Substitutions in a nanobody directed at an ATP-binding cassette domain-containing protein

The target was an ATP-binding cassette domain-containing protein, with the sequence: MRDFAILTDNVTKRFEDVVAVDHVSLYVEKGELFGLLGPNGAGKTTTINILSGLLKPTSGYAIVGGYNVQKENAKVREVIGVCPQETAIYPYLTGAENIELFGNLYALDKNTLSKRKDMLLERMELTQDAKRRVEKYSGGMKRRLSLILALIHDPQIVFLDEPTIGMDPQSRRAVWDFMRELKNEGKTIFLTTHYMEEAEELCDRVGIIDHGKIIALDTPGELISKNKVKNLEEVFIKFTGRKIREEL

The starting nanobody, numbered sequentially along its chain, was: QVQLVESGGGLVQPGGSLRLSCAASGFTKFPLFMNWVRQPPGKGLEWVSDITSYSGSATYVDSVEGRFTIIRDNDKKMVYLQMTSLKTEDTAVYYCAKDVYRGGRREFEHEGQGTQVTVSS

Predicted complex (target, then binder):
Amino acid sequence: MRDFAILTDNVTKRFEDVVAVDHVSLYVEKGELFGLLGPNGAGKTTTINILSGLLKPTSGYAIVGGYNVQKENAKVREVIGVCPQETAIYPYLTGAENIELFGNLYALDKNTLSKRKDMLLERMELTQDAKRRVEKYSGGMKRRLSLILALIHDPQIVFLDEPTIGMDPQSRRAVWDFMRELKNEGKTIFLTTHYMEEAEELCDRVGIIDHGKIIALDTPGELISKNKVKNLEEVFIKFTGRKIREEL
Amino acid sequence: QVQLVESGGGLVQPGGSLRLSCAASGFTKFPLFMNWVRQPPGKGLEWVSDITSYSGSATYVDSVEGRFTIIRDNDKKMVYLQMTSLKTEDTAVYYCAKDVYRGGRREFEHEGQGTQVTVSS
């Protein structure tokens, strides 16, 4: 109850004639792994962009790390890490150089940056490729590098927009294990996904979003049992009449 | 305009029961959390309980857990506090309130006059 990591109150975002996020209210507790599950275009990225302070809502407000995102953006940026769906990395720099650049933007001392860089490269299985230019990375490798960049300054709250999209099953499970480790360290994780298995395997609680609205929000187990279905895919179908699009 | 009107307080003996009501109006959409807070004589506000709009999940301060039950009715825009096994230390003005965040601290903002609960033999 007491110290929510993330809270939204009727957050709405309108782009001209399109309501991308429509009166979204949700909460995430400190140390929780929360998932926003829905199809592409349902409002997942827009929601993350509002919570991370990249996008101003049309109405409503969000509290992240105890700070109002619109009024205290600088304080929010200090306590969050963001892994966007589209990678924001420098292709002509090496993996190591990208990490060093982003770590220096947070004014990390040299010893801390070096230790965290080596640790994160090892955990993301990128140590062997750290001195190669990112332009030569696969899509999966760029995604893992983007995860490292989100974490180099050791944030308490991490936003992950489709963190395992385009990964093979083995690479996806390695990222899942890493997210569990972060949660066990007391980090708060807010991820978006359209993969039902990712939501079921990782998330403590799941918000199902469709057409910019939260249509259900509970633990995966409660969503499944209360709706008398077999999995989250069937929960989504029961509420919407259609399937969530999957890549694989 | 958002308005919160508390009622249902009174004088009761230790071990007694009361049910407090909070009528809410002026919300376009009812808040995710509604809270009960109380102000004992000569003391500041203390948090008592909250309840969510989605699941009806409720939490309580340790001193009232098992004795108080918070209930919300979204259709009637009502929040209730069912109090049982009342003790003299439960004497306070009770308010319903919404969350406010100031300088990284969670605080509670009430709009009504509150309702007095007095537990005395």
């Amino acid at each position: 109850m007491r110290d929510f990591a993330i809270l939204t109150d009727n957050v709405t975002k309108r782009f001209e004639d399109v309501v991308a996020v429509d009166h979204v209210s949700l909460y995430v507790e400190k140390g929780e792994l929360f998932g926003l599950l829905g199809p592409n275009g349902a409002g997942k990225t827009t929601t993350i962009n509002i919570l991370s302070g990249l996008l101003k809502p049309t109405s409503g407000y969000a509290i992240v790390g105890g700070y109002n995102v619109q009024k205290e953006n600088a304080k929010v940026r200090e306590v969050i890490g963001v892994c966007p769906q589209e990678t924001a990395i420098y292709p002509y720099l090496t993996g190591a150089e990208n990490i060093e650049l982003f770590g220096n933007l947070y004014a990390l001392d040299k010893n801390t940056l070096s230790k965290r860089k080596d640790m994160l490269l090892e955990r993301m299985e990128l140590t062997q490729d750290a001195k190669r230019r990112v332009e030569k990375y696969s899509g999966g490798m760029k995604r893992r590098l983007s995860l490292i960049l989100a974490l180099i300054h050791d944030p308490q709250i991490v936003f992950l927009d489709e963190p395992t999209i385009g990964m093979d099953p083995q690479s996806r499970r390695a990222v899942w294990d890493f997210m569990r480790e972060l949660k066990n360290e007391g980090k708060t994780i807010f991820l978006t996904t359209h993969y039902m298995e990712e939501a079921e395997e990782l998330c403590d609680r799941v918000g199902i979003i469709d057409h910019g609205k939260i249509i259900a929000l509970d633990t995966p187990g409660e969503l499944i049992s209360k709706n008398k279905v077999k999995n989250l895919e069937e929960v989504f179908i029961k509420f919407t009449g259609r399937k969530i699009r999957e890549e694989l | 305009q958002v308005q919160l009107v508390e009622s249902g307080g009174g004088l009761v003996q230790p071990g007694g029961s009361l049910r407090l009501s909070c009528a809410a109006s002026g919300f376009t959409k009812f808040p995710l959390f509604m809270n009960w807070v109380r102000q004992p004589p000569g003391k500041g506000l203390e948090w008592v309980s909250d309840i969510t709009s989605y699941s009806g999940s409720a939490t309580y301060v340790d001193s009232v857990e098992g004795r108080f039950t918070i209930i919300r009715d979204n259709d009637k825009k009502m929040v209730y506090l069912q109090m049982t096994s009342l003790k003299t230390e439960d004497t306070a003005v009770y308010y319903c309130a919404k969350d406010v965040y100031r300088g990284g601290r969670r605080e509670f903002e009430h709009e009504g006059q509150g309702t007095q609960v007095t537990v005395s033999s």

All structures and binding effects described here were predicted by computation, not measured.

The first variant carried D50V, replacing a binder aspartate that had no steady contact with the target. Predicted binding fell far below that of the starting design, which remained the template. The variant could not be placed on the target with confidence. The contacts did not explain the loss, although the acidic group may have complemented nearby charge.

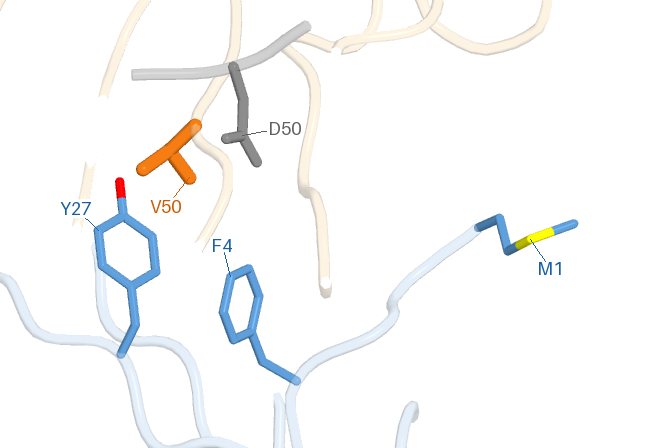
D50V with target M1, F4 and Y27, showing the old side chain in gray, the new one in orange and target residues in blue. Only one of the repeated predictions is pictured each time, with dashes for its possible hydrogen bonds; the description keeps to bonds found in a majority of the models.

Next came T28D, L32T and T52E. In the binder's first recognition loop, T28 had no regular partner and L32 lay against target S25, L26 and Y27; in the second loop, T52 touched target Y27. Modelled binding improved, and this variant became the template. T32 packed against target L7, S25 and L26 and formed hydrogen bonds to the backbone of T8 and, through both side chain and backbone, to D9. E52 still touched target Y27, D28 had no steady contact, and binder K29 exchanged packing on target N10 for a backbone hydrogen bond. Threonine, with a methyl group for packing and a hydroxyl for bonding, plausibly suited these partly polar strands, though its effect was not isolated.

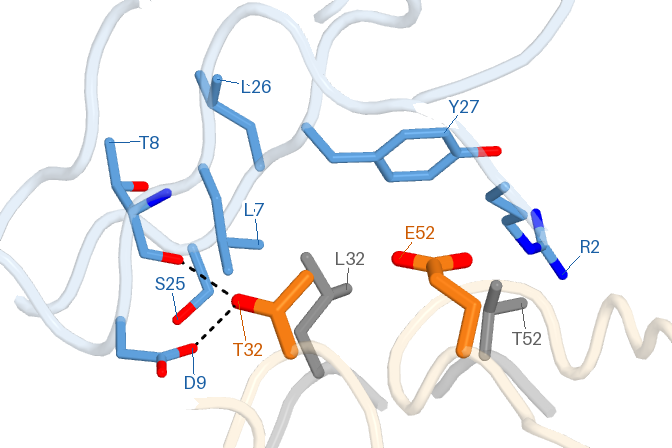
L32T and T52E with target R2, L7, T8, D9, S25, L26 and Y27.

F33W, D99M and R106G were then combined. Binder F33 had rested on target R2, F4, L7 and Y27, D99 had grazed target L7 and Y61, and R106 had touched target F4 while hydrogen bonding to the backbone of R2. The model suggested that the set hindered recognition, and it was dropped. The nanobody shifted: W33 met target F4, L7, L26 and Y27, and M99 reached target M1, but G106 held nothing. Binder K29 and K98 gained polar links to target H23 and D9, respectively, while T32 lost target L7 and T8. The new contacts apparently did not repay those surrendered.

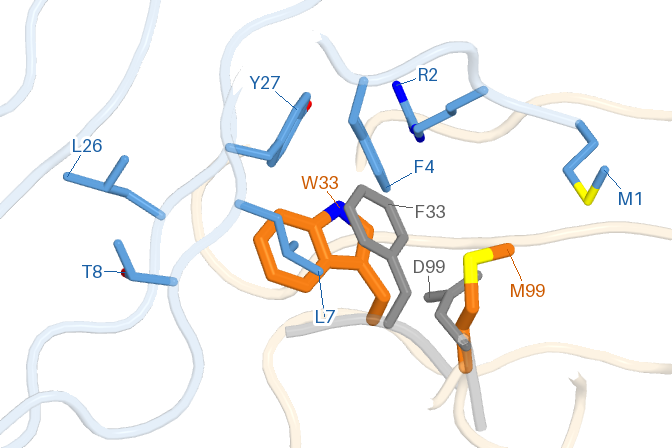
F33W and D99M with target M1, R2, F4, L7, T8, L26 and Y27.

Another variant joined P31Y, F33Y and Y101S. Binder P31 had only brushed target D9, F33 had covered target R2, F4, L7 and Y27, and Y101, in the third loop, had lain on target L7, I63 and G66. Together they sharply lowered predicted affinity, and the template was kept. No reliable complex emerged. Removing the ring at 101 or burying a hydroxyl at 33 could each have disturbed packing around target L7.

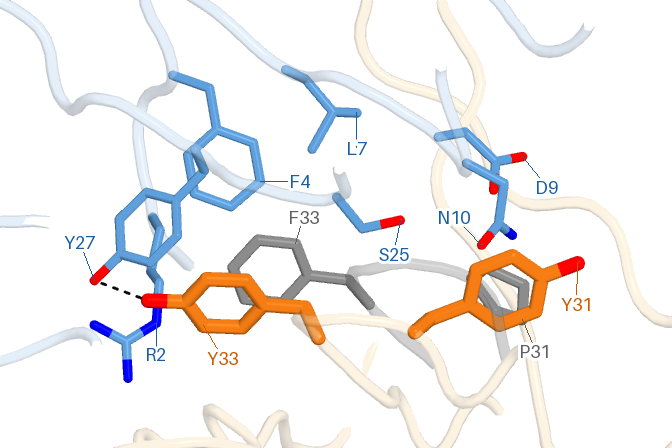
F33Y and P31Y with target R2, F4, L7, D9, N10, S25 and Y27.

K29H, P31K and F108W followed. Binder K29 had touched target H23 and bonded through its backbone to N10, P31 had sat at the edge of target D9, and F108 had packed against target M1. The prediction classed the set as strongly affinity-reducing, so it was not retained. Its position on the target was uncertain, leaving the cause unresolved. Offering a lysine near the acidic D9 was evidently not enough to preserve the modelled complex.

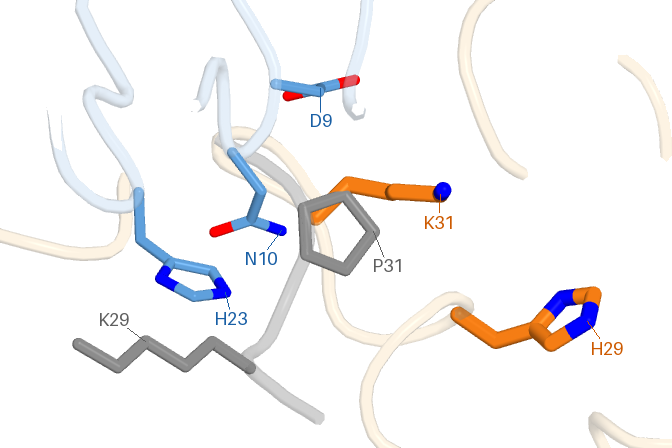
K29H and P31K, laid onto the template's pose, with target D9, N10 and H23.

P31F, V100I and E109D altered binder residues with little part in the interface: P31 skimmed target D9, and the other two had no steady contact. They were predicted to leave binding about as it was, and the template stood. F31 packed on target D9 and I100 just reached target Y61. The backbone of binder F30 bonded to target N10 and S25, and T32 bonded to the backbone of target L26. These gains may have been offset, since binder K29 lost its bond to target N10 and Y101 left target L7.

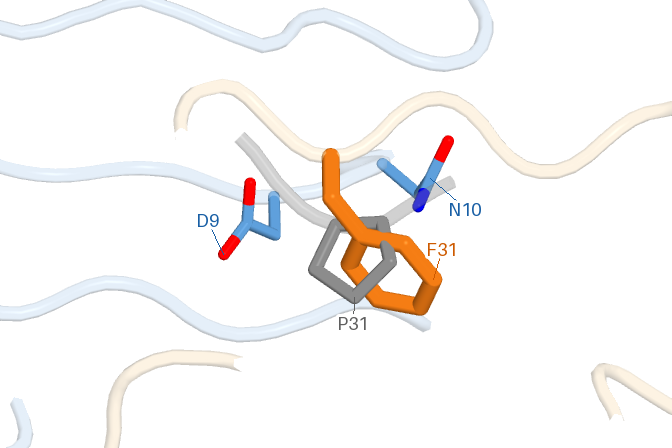
P31F with target D9 and N10.

The next substitutions were S57G, Y101T and G103P. Binder S57 had hydrogen bonded to target R2 through side chain and backbone, Y101 had covered target L7, I63 and G66, and G103 had lightly touched target Y67. Computed binding dropped far below that of the template, which was retained. No dependable bound arrangement was found. Loss of the serine hydroxyl, loss of the aromatic ring and restriction of the loop by proline were all possible causes.

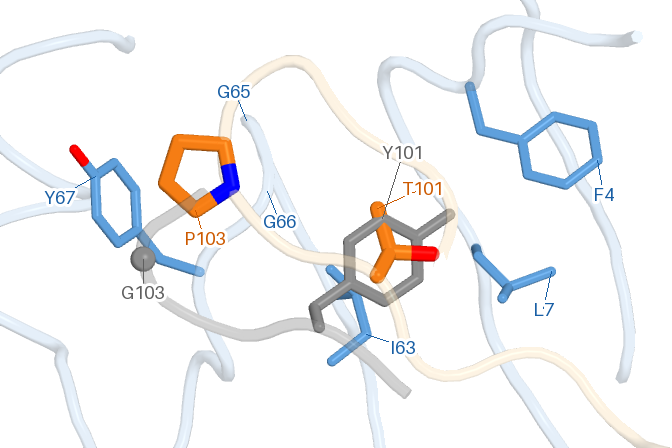
Y101T and G103P with target F4, L7, I63, G65, G66 and Y67.

P31F was then made alone, at the proline that grazed target D9. Predicted binding held, and the template did not change. The ring packed on D9, binder D99 replaced Y101 against target L7, and binder K29 traded its hydrogen bond to target N10 for packing. The larger side chain seemed to redistribute contacts without net benefit.

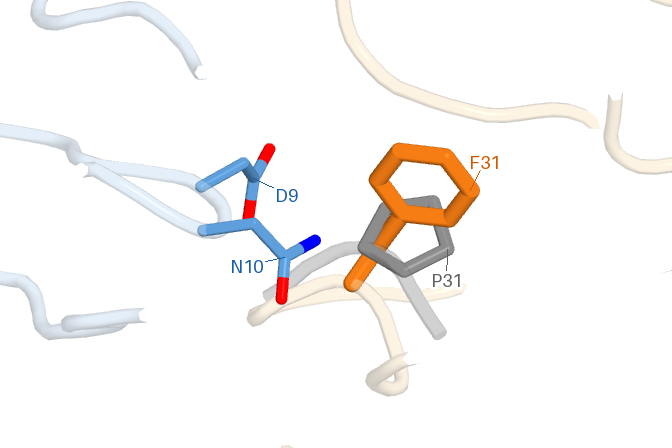
P31F as a single substitution, with target D9 and N10.

V100I was also made alone, at a third-loop valine with no persistent target contact. The model suggested no appreciable effect on recognition, and the template was kept. Isoleucine likewise found no steady partner, so its extra carbon probably had little to act on.

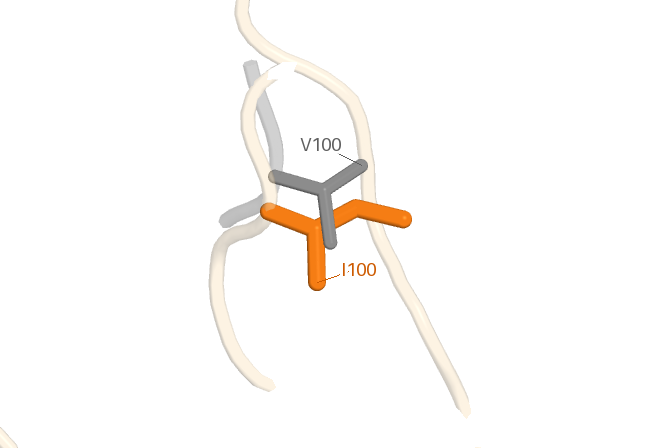
V100I, with no target residue near enough to be drawn.

T32E, T59V and F108Y came next. Binder T32 had bonded to target T8 and D9 while packing among L7, S25 and L26; T59 had touched target R2, and F108 target M1. The substitutions greatly lowered expected affinity and were discarded. The model gave no trustworthy placement. A long, charged glutamate would probably fit poorly in the threonine's site beside the acidic D9, although the other two changes may have contributed.

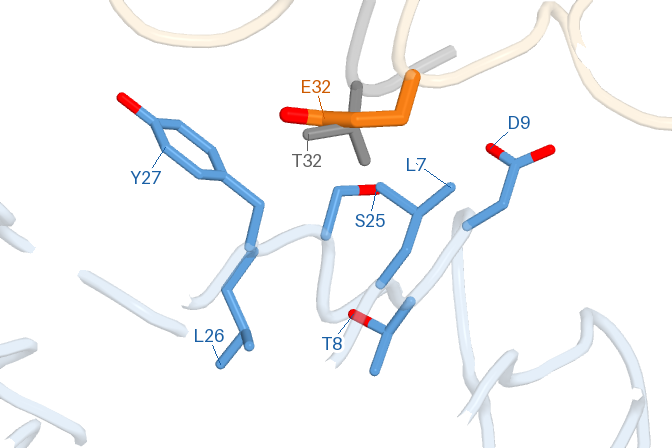
T32E with target L7, T8, D9, S25, L26 and Y27.

P31F, S53A and V100I were then combined. Of the three old binder residues, only P31 had even a light contact, with target D9. The prediction marked this set as strongly affinity-enhancing, and it became the template. F31 packed on target D9, I100 grazed target Y61, and A53 had no steady partner. Hydrogen bonds appeared from the binder's F30 backbone to target S25 and from T32 to the target's L26 backbone, and binder D99 packed on target L7. Binder K29 lost its bond to target N10, and D50 its packing on target R2. Because P31F and V100I had been neutral singly and together with E109D, the comparison pointed to S53A, at least in their company. Its contacts offered no explanation; it may have helped the loops settle.

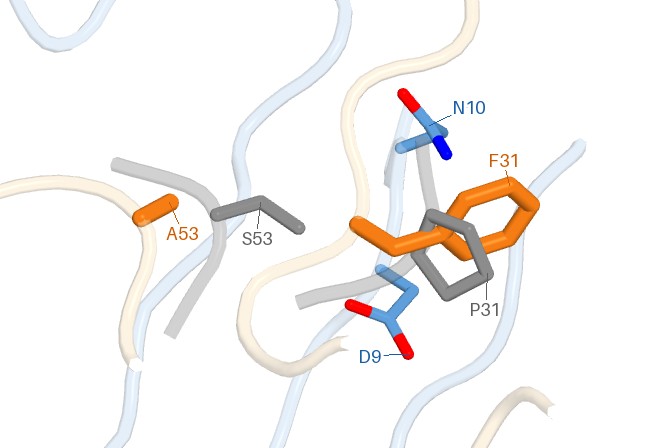
P31F and S53A with target D9 and N10.

E52L, Y101M and G104T were made on this template. Binder E52 had rested on target Y27, Y101 had packed on target I63 and G66 with a backbone hydrogen bond to Y61, and G104 had skimmed target G66 and Y67. The set was predicted to weaken binding severely and was not kept. No convincing complex was obtained. Flexible methionine may have been a poor substitute for a flat ring, or threonine may have crowded the space beside the glycine.

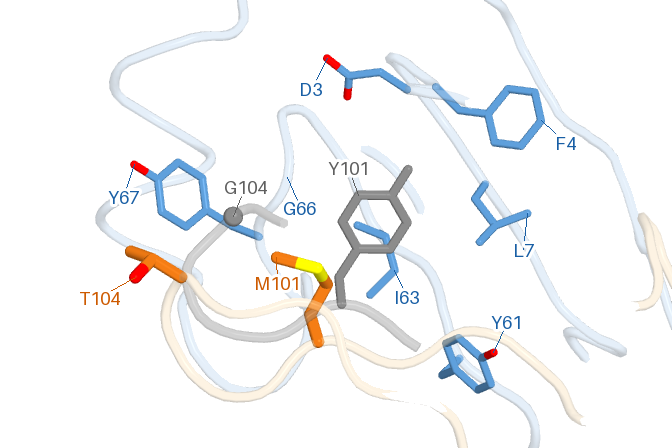
Y101M and G104T with target D3, F4, L7, Y61, I63, G66 and Y67.

Another variant combined F30N, Y101M and F108E. Binder F30 had bonded through its backbone to target N10 and S25, Y101 had engaged target Y61, I63 and G66, and F108 had lain against target M1. Modelled binding was far down on the template, which stayed in place. The bound position could not be established. Three aromatic rings had been removed at once, which could have cost both interface packing and internal support for the loops.

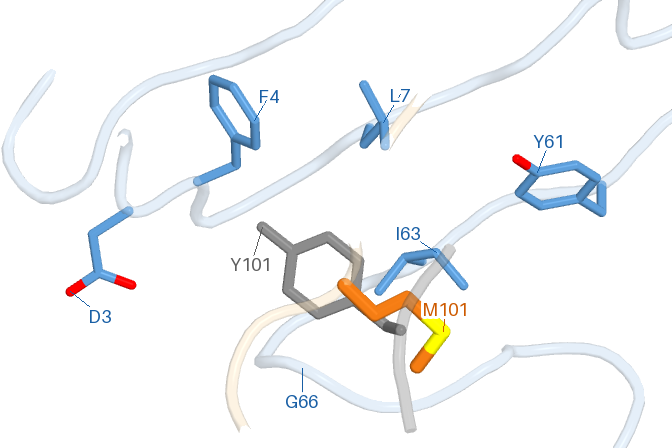
Y101M with target D3, F4, L7, Y61, I63 and G66.

D50N, Y101F and R106A followed. In the template, binder D50 formed a salt bridge with target R2, Y101 met target Y61, I63 and G66, and R106 packed on target M1 and F4 and bonded to the R2 backbone. Predicted binding worsened greatly, and the variant was set aside. Its contacts could not be assigned reliably. Neutralizing D50 and shortening R106 may have released the target's N-terminus, a reading consistent with the earlier result for D50V. The cost of losing the tyrosine hydroxyl could not be separated.

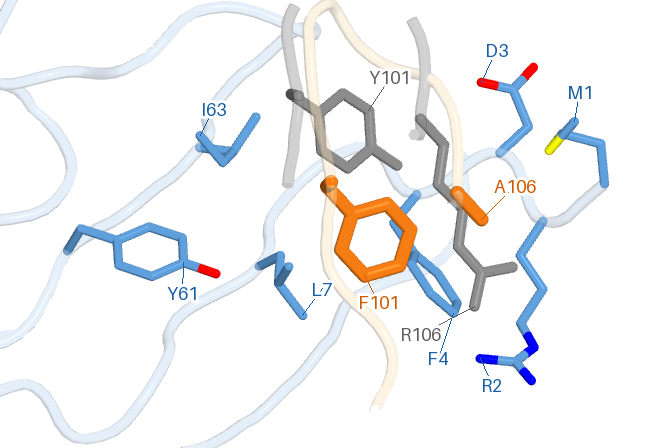
Y101F and R106A with target M1, R2, D3, F4, L7, Y61 and I63.

E109D was made alone, shortening a binder glutamate that had no steady target contact. The model suggested that it enhanced recognition, and the variant became the template. Aspartate had no steady contact either, so the effect was presumably indirect, perhaps through the shape of the third loop. It may also have depended on context, since the earlier variant containing E109D had shown no gain.

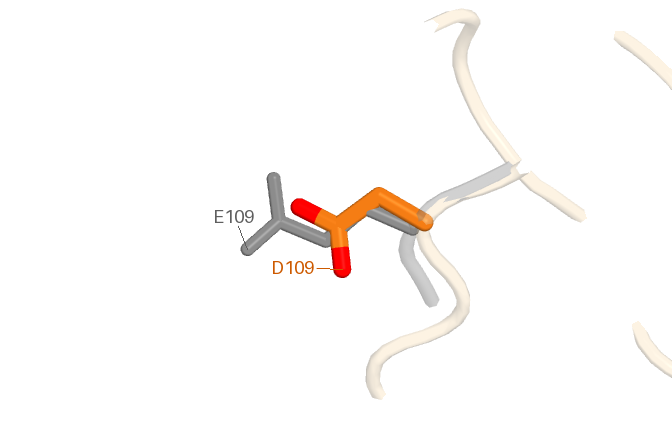
E109D, with no target residue near enough to be drawn.

This last template was the best design overall. It carried T28D, P31F, L32T, T52E, S53A, V100I and E109D, had a confidently modelled interface, and was predicted to bind far better than the starting nanobody. Its sequence was: QVQLVESGGGLVQPGGSLRLSCAASGFDKFFTFMNWVRQPPGKGLEWVSDIEAYSGSATYVDSVEGRFTIIRDNDKKMVYLQMTSLKTEDTAVYYCAKDIYRGGRREFDHEGQGTQVTVSS

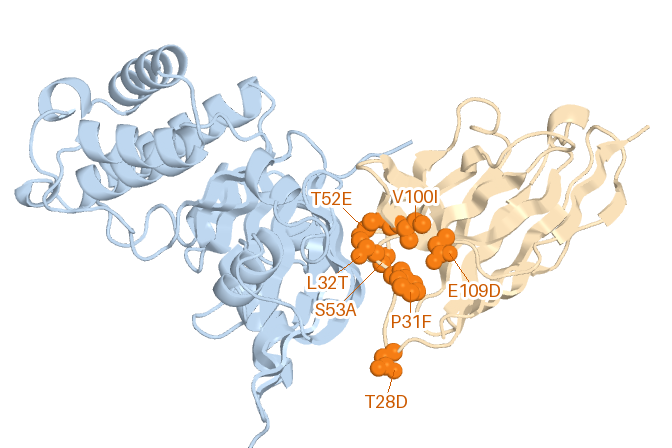
The whole final complex, with the target in pale blue, the binder in pale orange and side chains that differ from the start as orange spheres.

Along the target's strands, the predictions favored a small hydroxyl-bearing residue at binder position 32, where threonine bonded to target T8, D9 and L26. Aromatic residues completed that surface: binder F31 on target D9, F33 on target R2, F4, L7 and Y27, and the unvaried Y54 on target S25, I214 and L217. At the target's N-terminus, the favored design offered acidic D50 to R2, R106 to F4 and the R2 backbone, and W47 and F108 to M1. Binder Y101 spanned target D3, F4, Y61, I63 and G66. Small changes without direct contact were also favored, namely aspartate at 109 and alanine at 53 alongside F31 and I100.

The predictions argued against removing the acid at binder position 50. They also disfavored every variant that placed glutamate at 32, enlarged F33, or replaced Y101, R106 or F108, although these changes always came with others and their individual costs remained uncertain.